The target was a thioredoxin from the Bacteroidota/Chlorobiota group.

Target sequence: MATSVNETYSEIINGTTPVLVDFSAEWCGPCKMMAPILKELHGMLGSAVRILKIDVDRNPKLAAQYNISGVPTLILFQSGKVLWRQSGVMPANQLVKVIKQHAVLAA

Starting nanobody, numbered sequentially: DVQLQESGGGLVQAGGSLRLSCAASGSISSITTFGWWRQAPGKEREFVARISIDGTIRLADSVKGRFTISIDSAENTLALQMNRLKPEDTAVYYCFAEFLVNYWGQGTQVTVSS

The two are predicted to dock like this:
């Protein structure tokens, strides 16, 4: 539960709640398809997963840190570890399967 | 659901300073960018400043060197320090937050008299 404006990226990905990060850019046509997908995913999983949409032009330090070479790129974190990574658009029902397969979800 | 509330606006003479604050509440766990826009009478809303989750800051050219955006850790608020204010800075200032959709505050009036 993030109730603070000053919660850092490091604090988020080191938490026990899985975090799905969508690295995106405004110039990226396929990235526009991810927005409704992420909204749908949020509706399906609620607080069991945190979803971050990170613009690579606005967050160049993070983009460099994770070697983002194309967008969209999806990365699943839990407890500071990268559990899964894939470039390209993915439907919400497939993302649910990926999250359940790789991460430990709270009840 | 995210609620944003601005404060700190008011009337100030040219050359003076004001500090705006924005408090965020609700489901803010996925917000990755906070910032400020402004709208002067009869003009389109224009970008002022933003701060991103990796700490990267962008300021509009018109305010660079005069305005500073920051996170106030003690107050847990987004802040905009506005120095050397000009009459052209007169506007309603809006806090914004970005997730899957954009969230906006109600706005706070800043009036700079000559």

Every structure and binding outcome here is a computed prediction, and nothing was measured.

## Design 1: p.Ser30Asn

In the binder's CDR1, Ser30 hydrogen-bonded to the backbone of target Ile51. Swapping it for asparagine gave a predicted gain, and the edit was kept. Asn30 made the same bond, perhaps with better reach toward this target strand.

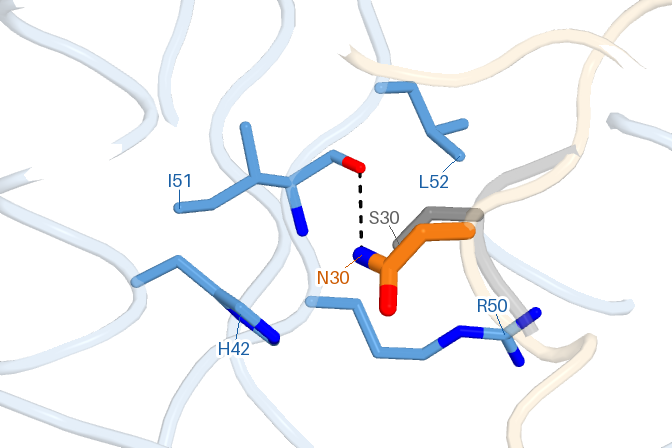
p.Ser30Asn near target Ile51, with the old side chain gray, the new one orange and target residues blue. Only one of the repeated predictions is pictured each time, with dashes for its possible hydrogen bonds; the description keeps to bonds found in a majority of the models.

## Design 2: p.Asn30Pro and p.Asp54Ser

Asn30 bonded to target Ile51, while CDR2's Asp54 nestled against target Asn59, Lys61 and Leu62, hydrogen-bonding to all three. The predicted loss was large, with no reliable binding pose. Proline cannot donate a hydrogen bond and serine lacks aspartate's carboxylate, so either could have been responsible.

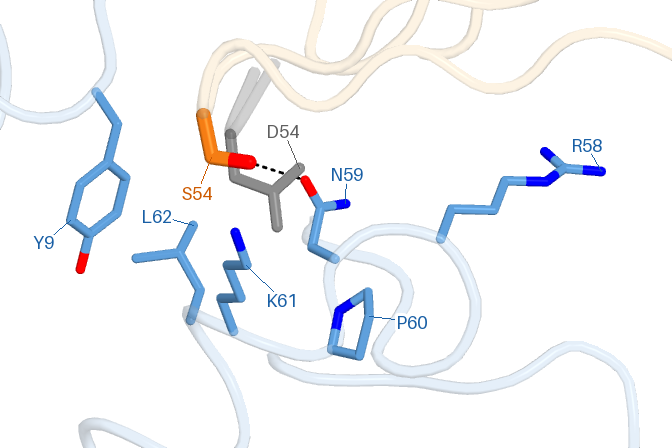
p.Asp54Ser near target Asn59, Lys61 and Leu62.

## Design 3: p.Ser29Arg and p.Gly55Asp

The binder's Ser29 bonded through its backbone to target Arg50, and Gly55 grazed target Lys61. Predicted binding was essentially unchanged, so neither edit was kept. Arg29 retained the bond and leaned on target Arg50, where like charges may have offset the added packing. Asp55 still only brushed Lys61.

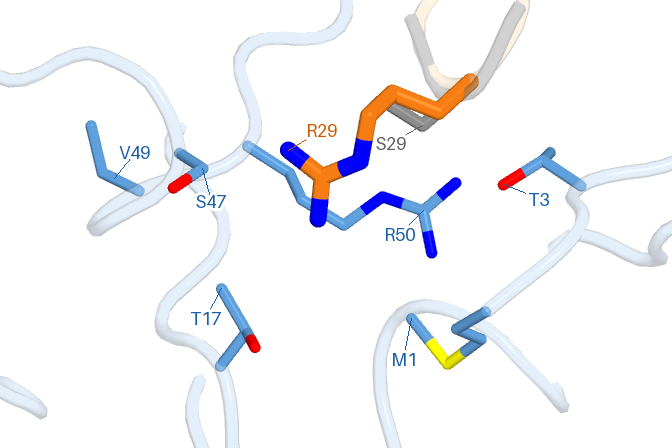
p.Ser29Arg near target Thr3, Val49 and Arg50.

## Design 4: p.Ser52Arg and p.Asp54Tyr

Both edits fell in CDR2, where Ser52 bonded to the backbone of target Arg58 and Asp54 gripped the neighboring residues. A large predicted loss followed, and the binder found no convincing position. Two bulky side chains may have crowded the target's loop, with Arg52 also bringing positive charge toward Arg58.

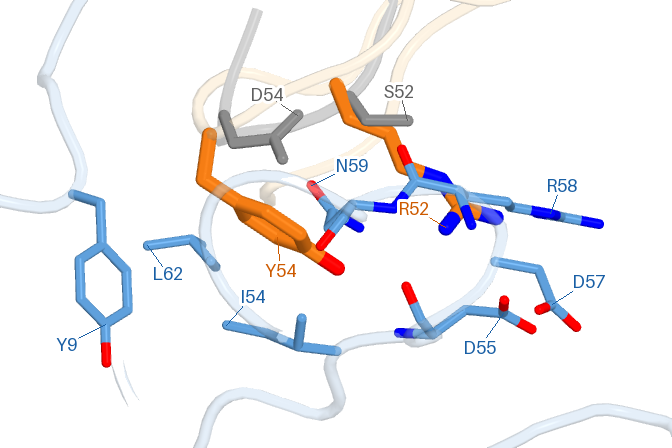
p.Ser52Arg and p.Asp54Tyr laid onto the earlier design's pose, near target Arg58, Asn59 and Leu62.

## Design 5: p.Asp54Val and p.Phe99Leu

Asp54 bonded to the backbone of target Lys61 and Leu62, and CDR3's Phe99 rested on target Ile51. This pair brought a large predicted loss and an uncertain pose. Valine's side chain cannot accept hydrogen bonds, a plausible cause, though Leu99 may have contributed.

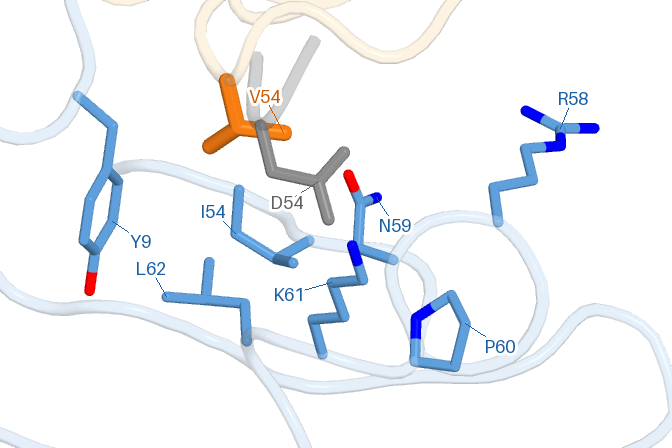
p.Asp54Val near target Asn59, Lys61 and Leu62.

## Design 6: p.Phe34Tyr and p.Ile57Thr

CDR1's Phe34 lay against target Val5, whereas CDR2's Ile57 had no lasting target contact. The result was a predicted gain, and both edits joined Asn30 in the best design so far. Tyr34 stayed on Val5, Thr57 remained uninvolved, and the binder's Ser73 and Asn76 formed new hydrogen bonds to target Asn6. A subtle repositioning may have helped, but neither edit could be credited alone.

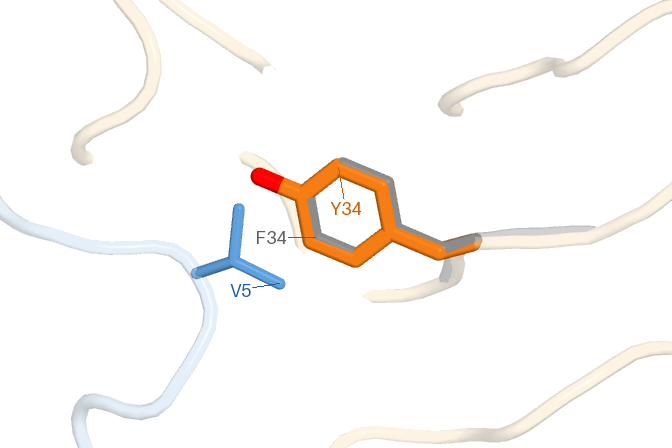
p.Phe34Tyr beside target Val5.

## Design 7: p.Ser29Ala and p.Asp54Leu

Ser29 held target Arg50 through its backbone, and Asp54 bonded to target Asn59, Lys61 and Leu62. Against the best design so far, this was a predicted loss. Ala29 preserved its bond. Leu54 packed against target Tyr9, Asn59 and Leu62 without hydrogen bonds, and the binder's Ile53 shifted toward target Thr8 and Tyr9, giving up its bond to Asn59. Greasy contact apparently made a poor substitute for the polar network.

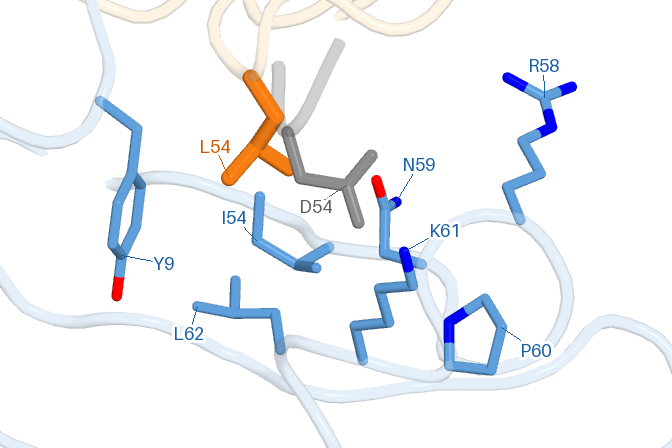
p.Asp54Leu near target Tyr9, Asn59 and Leu62.

## Design 8: p.Ile53Lys

The binder's Ile53 sat against target Tyr9 and Ile54, its backbone bonded to target Asn59. Lysine here caused a large predicted loss, leaving no dependable pose. A charged side chain probably suited this hydrophobic patch poorly.

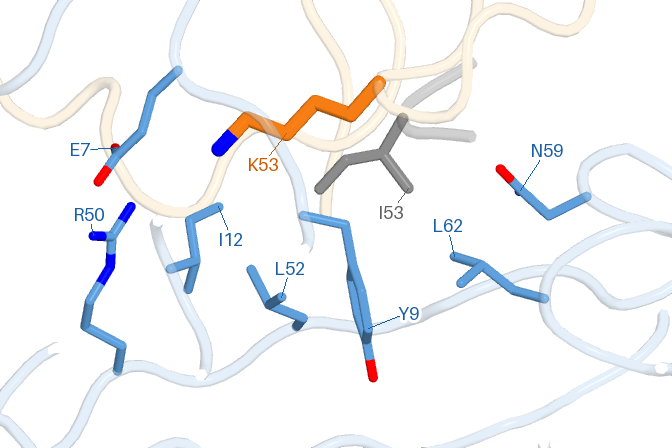
p.Ile53Lys laid onto the earlier design's pose, near target Tyr9, Ile12 and Leu52.

## Design 9: p.Thr32Phe and p.Ile53Gln

CDR1's Thr32 touched target Leu52 and bonded to the backbone of target Lys53, while the binder's Ile53 lay beside target Tyr9. The design suffered a large predicted loss, and its placement was unresolved. Phenylalanine removed a hydroxyl beside the target strand and glutamine made a hydrophobic position polar, and either might have hurt.

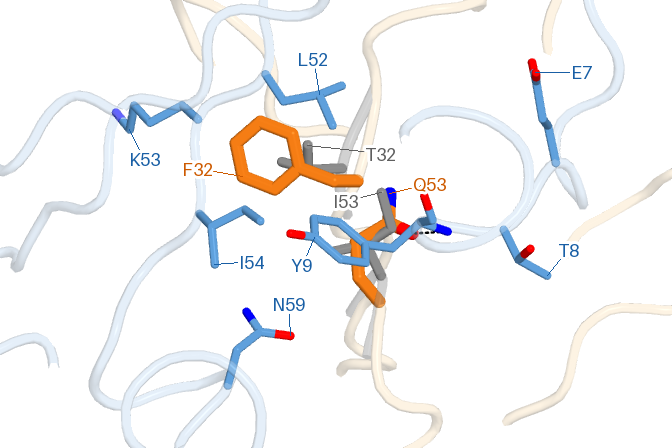
p.Thr32Phe and p.Ile53Gln near target Tyr9, Leu52 and Lys53.

## Design 10: p.Ser52Asp and p.Asp54Trp

The binder's Ser52 and Asp54 bonded along the target stretch from Arg58 to Leu62. Replacing them produced a large predicted loss with no trustworthy pose. Any attraction between Asp52 and target Arg58 seemed unable to compensate, perhaps because tryptophan could not reproduce Asp54's bonds.

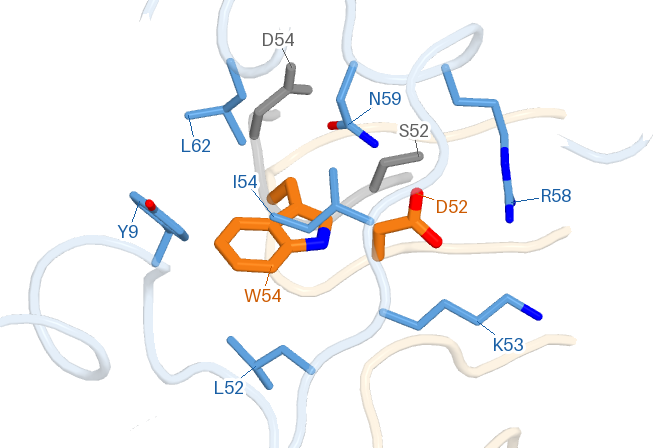
p.Ser52Asp and p.Asp54Trp near target Arg58, Asn59 and Leu62.

## Design 11: p.Asn30Gly and p.Phe99Tyr

Asn30 both packed against and bonded to target Ile51, and Phe99 contacted target His42 and Ile51. Together the edits gave a predicted loss. Gly30 and Tyr99 only skimmed the target, and the binder's Ile53 slipped off target Ile54. The missing bond at position 30 was a likely contributor.

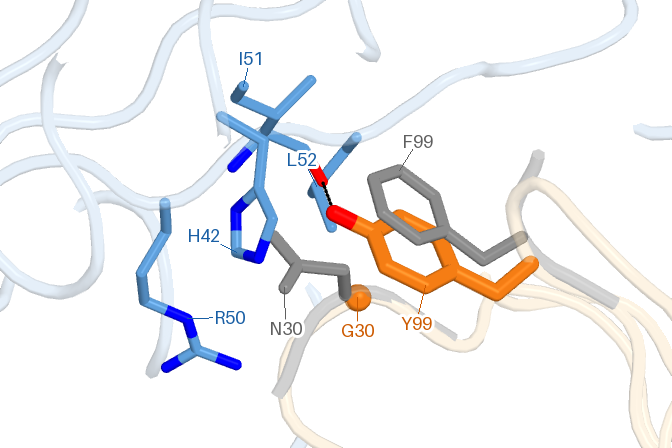
p.Asn30Gly and p.Phe99Tyr near target His42, Ile51 and Leu52.

## Design 12: p.Thr56Ser and p.Phe99Gly

CDR2's Thr56 leaned on target Pro60, and Phe99 on target His42 and Ile51. A predicted gain made this the best design so far, and both edits were carried forward. The new residues hardly met the target, but the binder's Leu100 moved from target Lys39 to His42, Val101 took over Lys39, and Ser29 packed against target Arg50. Glycine may have let CDR3 resettle, although its effect was not separated from that of Ser56.

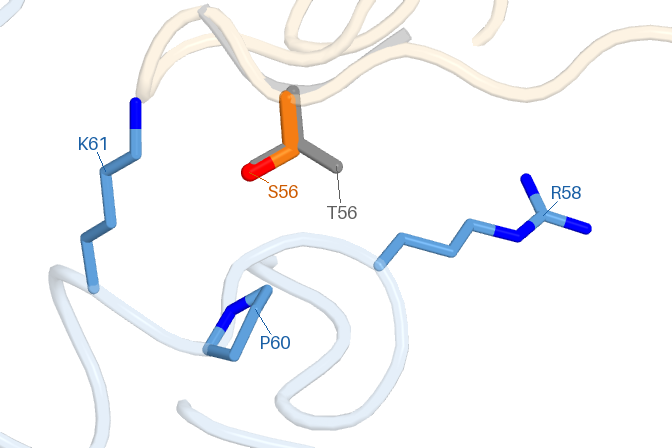
p.Thr56Ser near target Arg58, Pro60 and Lys61.

## Design 13: p.Ile53Arg and p.Asp54Ser

The binder's Ile53 packed against target Tyr9 and Ile54, and Asp54 bonded to target Asn59, Lys61 and Leu62. The predicted loss was large. Arg53 reached the backbone of target Ser4 and Glu7 and touched Tyr9 and Ile12, but approached the like-charged target Arg50. Ser54 bonded only to Asn59, and the binder's Thr32 and Ser52 lost their hydrogen bonds. The new contacts seemingly could not replace the old network.

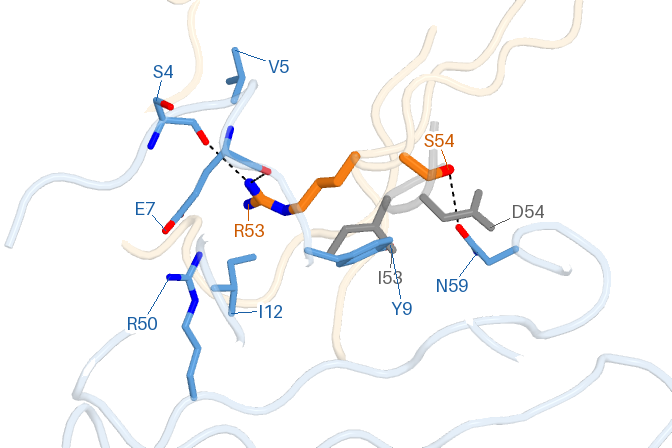
p.Ile53Arg and p.Asp54Ser near target Glu7, Tyr9, Arg50 and Asn59.

## Design 14: p.Ile28Leu and p.Ser52Pro

CDR1's Ile28 rested on target Thr3 and Ser4, and Ser52 bonded to the backbone of target Arg58. The prediction held about level, and the edits were not retained. Leu28 made the same contacts, Pro52 packed against Arg58, and the binder's Ser56 settled onto target Pro60. Ser52's hydrogen bond thus appeared replaceable.

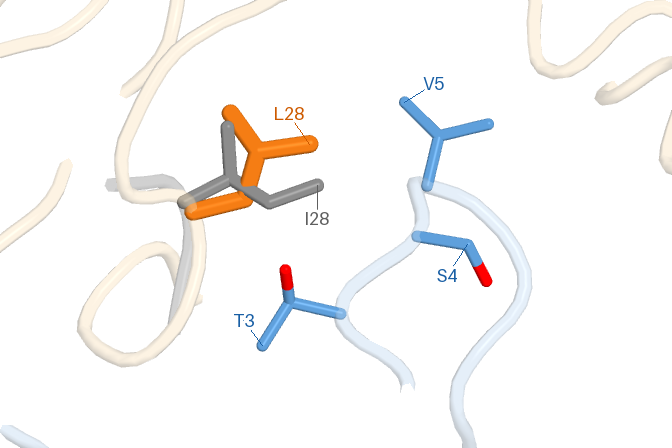
p.Ile28Leu near target Thr3, Ser4 and Val5.

## Design 15: p.Asn30Tyr

Asn30 supplied a hydrogen bond to the backbone of target Ile51. Exchanging it for tyrosine led to a predicted loss. Tyr30 bonded to target His42 instead and packed against His42 and Ile51, while the binder's Leu100 and Val101 lost their hold on target His42 and Lys39. The ring probably competed with CDR3 for space, besides giving up the bond to the strand.

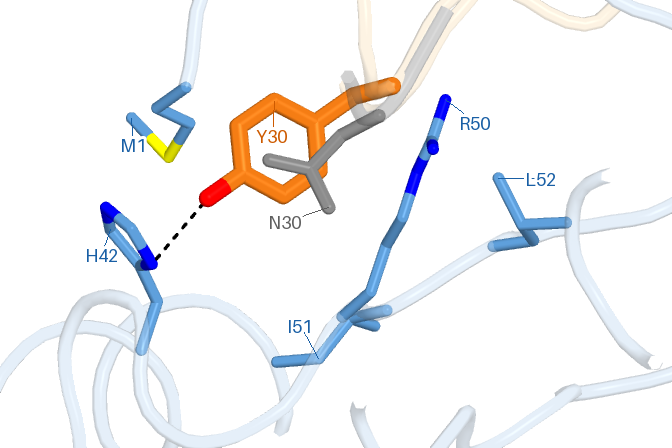
p.Asn30Tyr near target His42 and Ile51.

## Design 16: p.Ile53Phe

The binder's Ile53 contacted target Tyr9 and Ile54 and bonded through its backbone to target Asn59. Phenylalanine came out as a predicted loss. Phe53 kept those contacts and added target Ile12, Leu52 and Leu62, so the contacts alone did not explain the result. The larger ring may have fitted under strain.

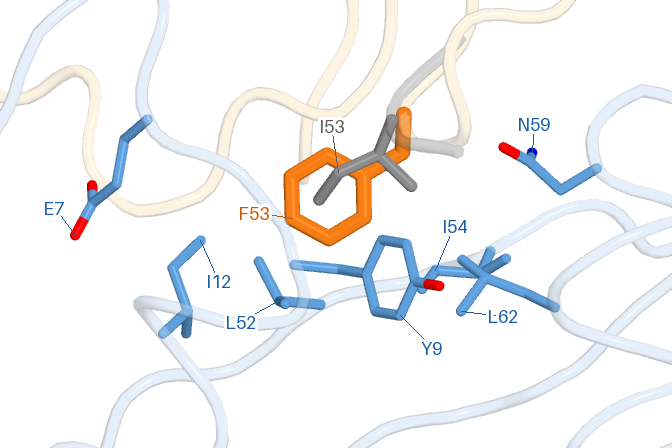
p.Ile53Phe near target Tyr9, Ile12, Leu52, Ile54 and Leu62.

## What this target wants

Design 12 was the best overall, a large predicted gain over the start with a confidently modelled interface. It carried p.Ser30Asn, p.Phe34Tyr, p.Thr56Ser, p.Ile57Thr and p.Phe99Gly.

Final sequence: DVQLQESGGGLVQAGGSLRLSCAASGSISNITTYGWWRQAPGKEREFVARISIDGSTRLADSVKGRFTISIDSAENTLALQMNRLKPEDTAVYYCFAEGLVNYWGQGTQVTVSS

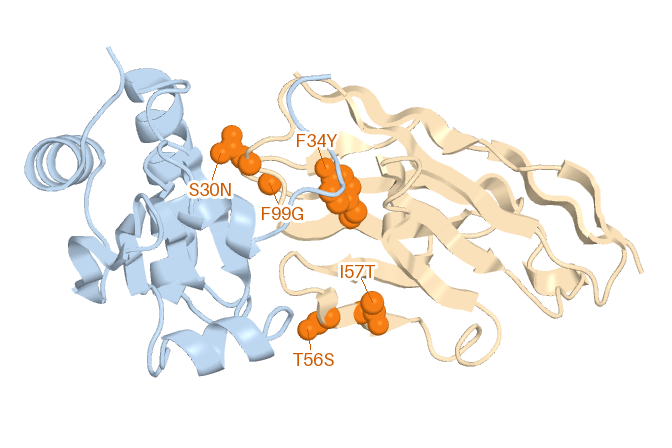
The final complex, with the target pale blue, the binder pale orange and side chains that differ from the start as orange spheres.

The predictions favored compact polar side chains that bond to the target's backbone: binder Asn30 to Ile51, Thr32 to Lys53, and Asp54 to Lys61 and Leu62. Every design replacing Asp54 was a predicted loss, though each carried a second edit. At binder position 53, isoleucine's moderate hydrophobic bulk was preferred against target Tyr9 and Ile54.

Around this core, binder Ile28 and Tyr34 covered the target's N-terminal loop, and Glu98 formed a salt bridge with target Arg58. Binder Leu100 and Val101 lay along the target helix bearing Leu38, Lys39 and His42, with glycine at position 99, while position 52 accepted serine or proline.

The predictions argued against positive charge or an aromatic ring at binder position 53, tyrosine at position 30, and giving up hydrogen bonds at position 54 for extra packing.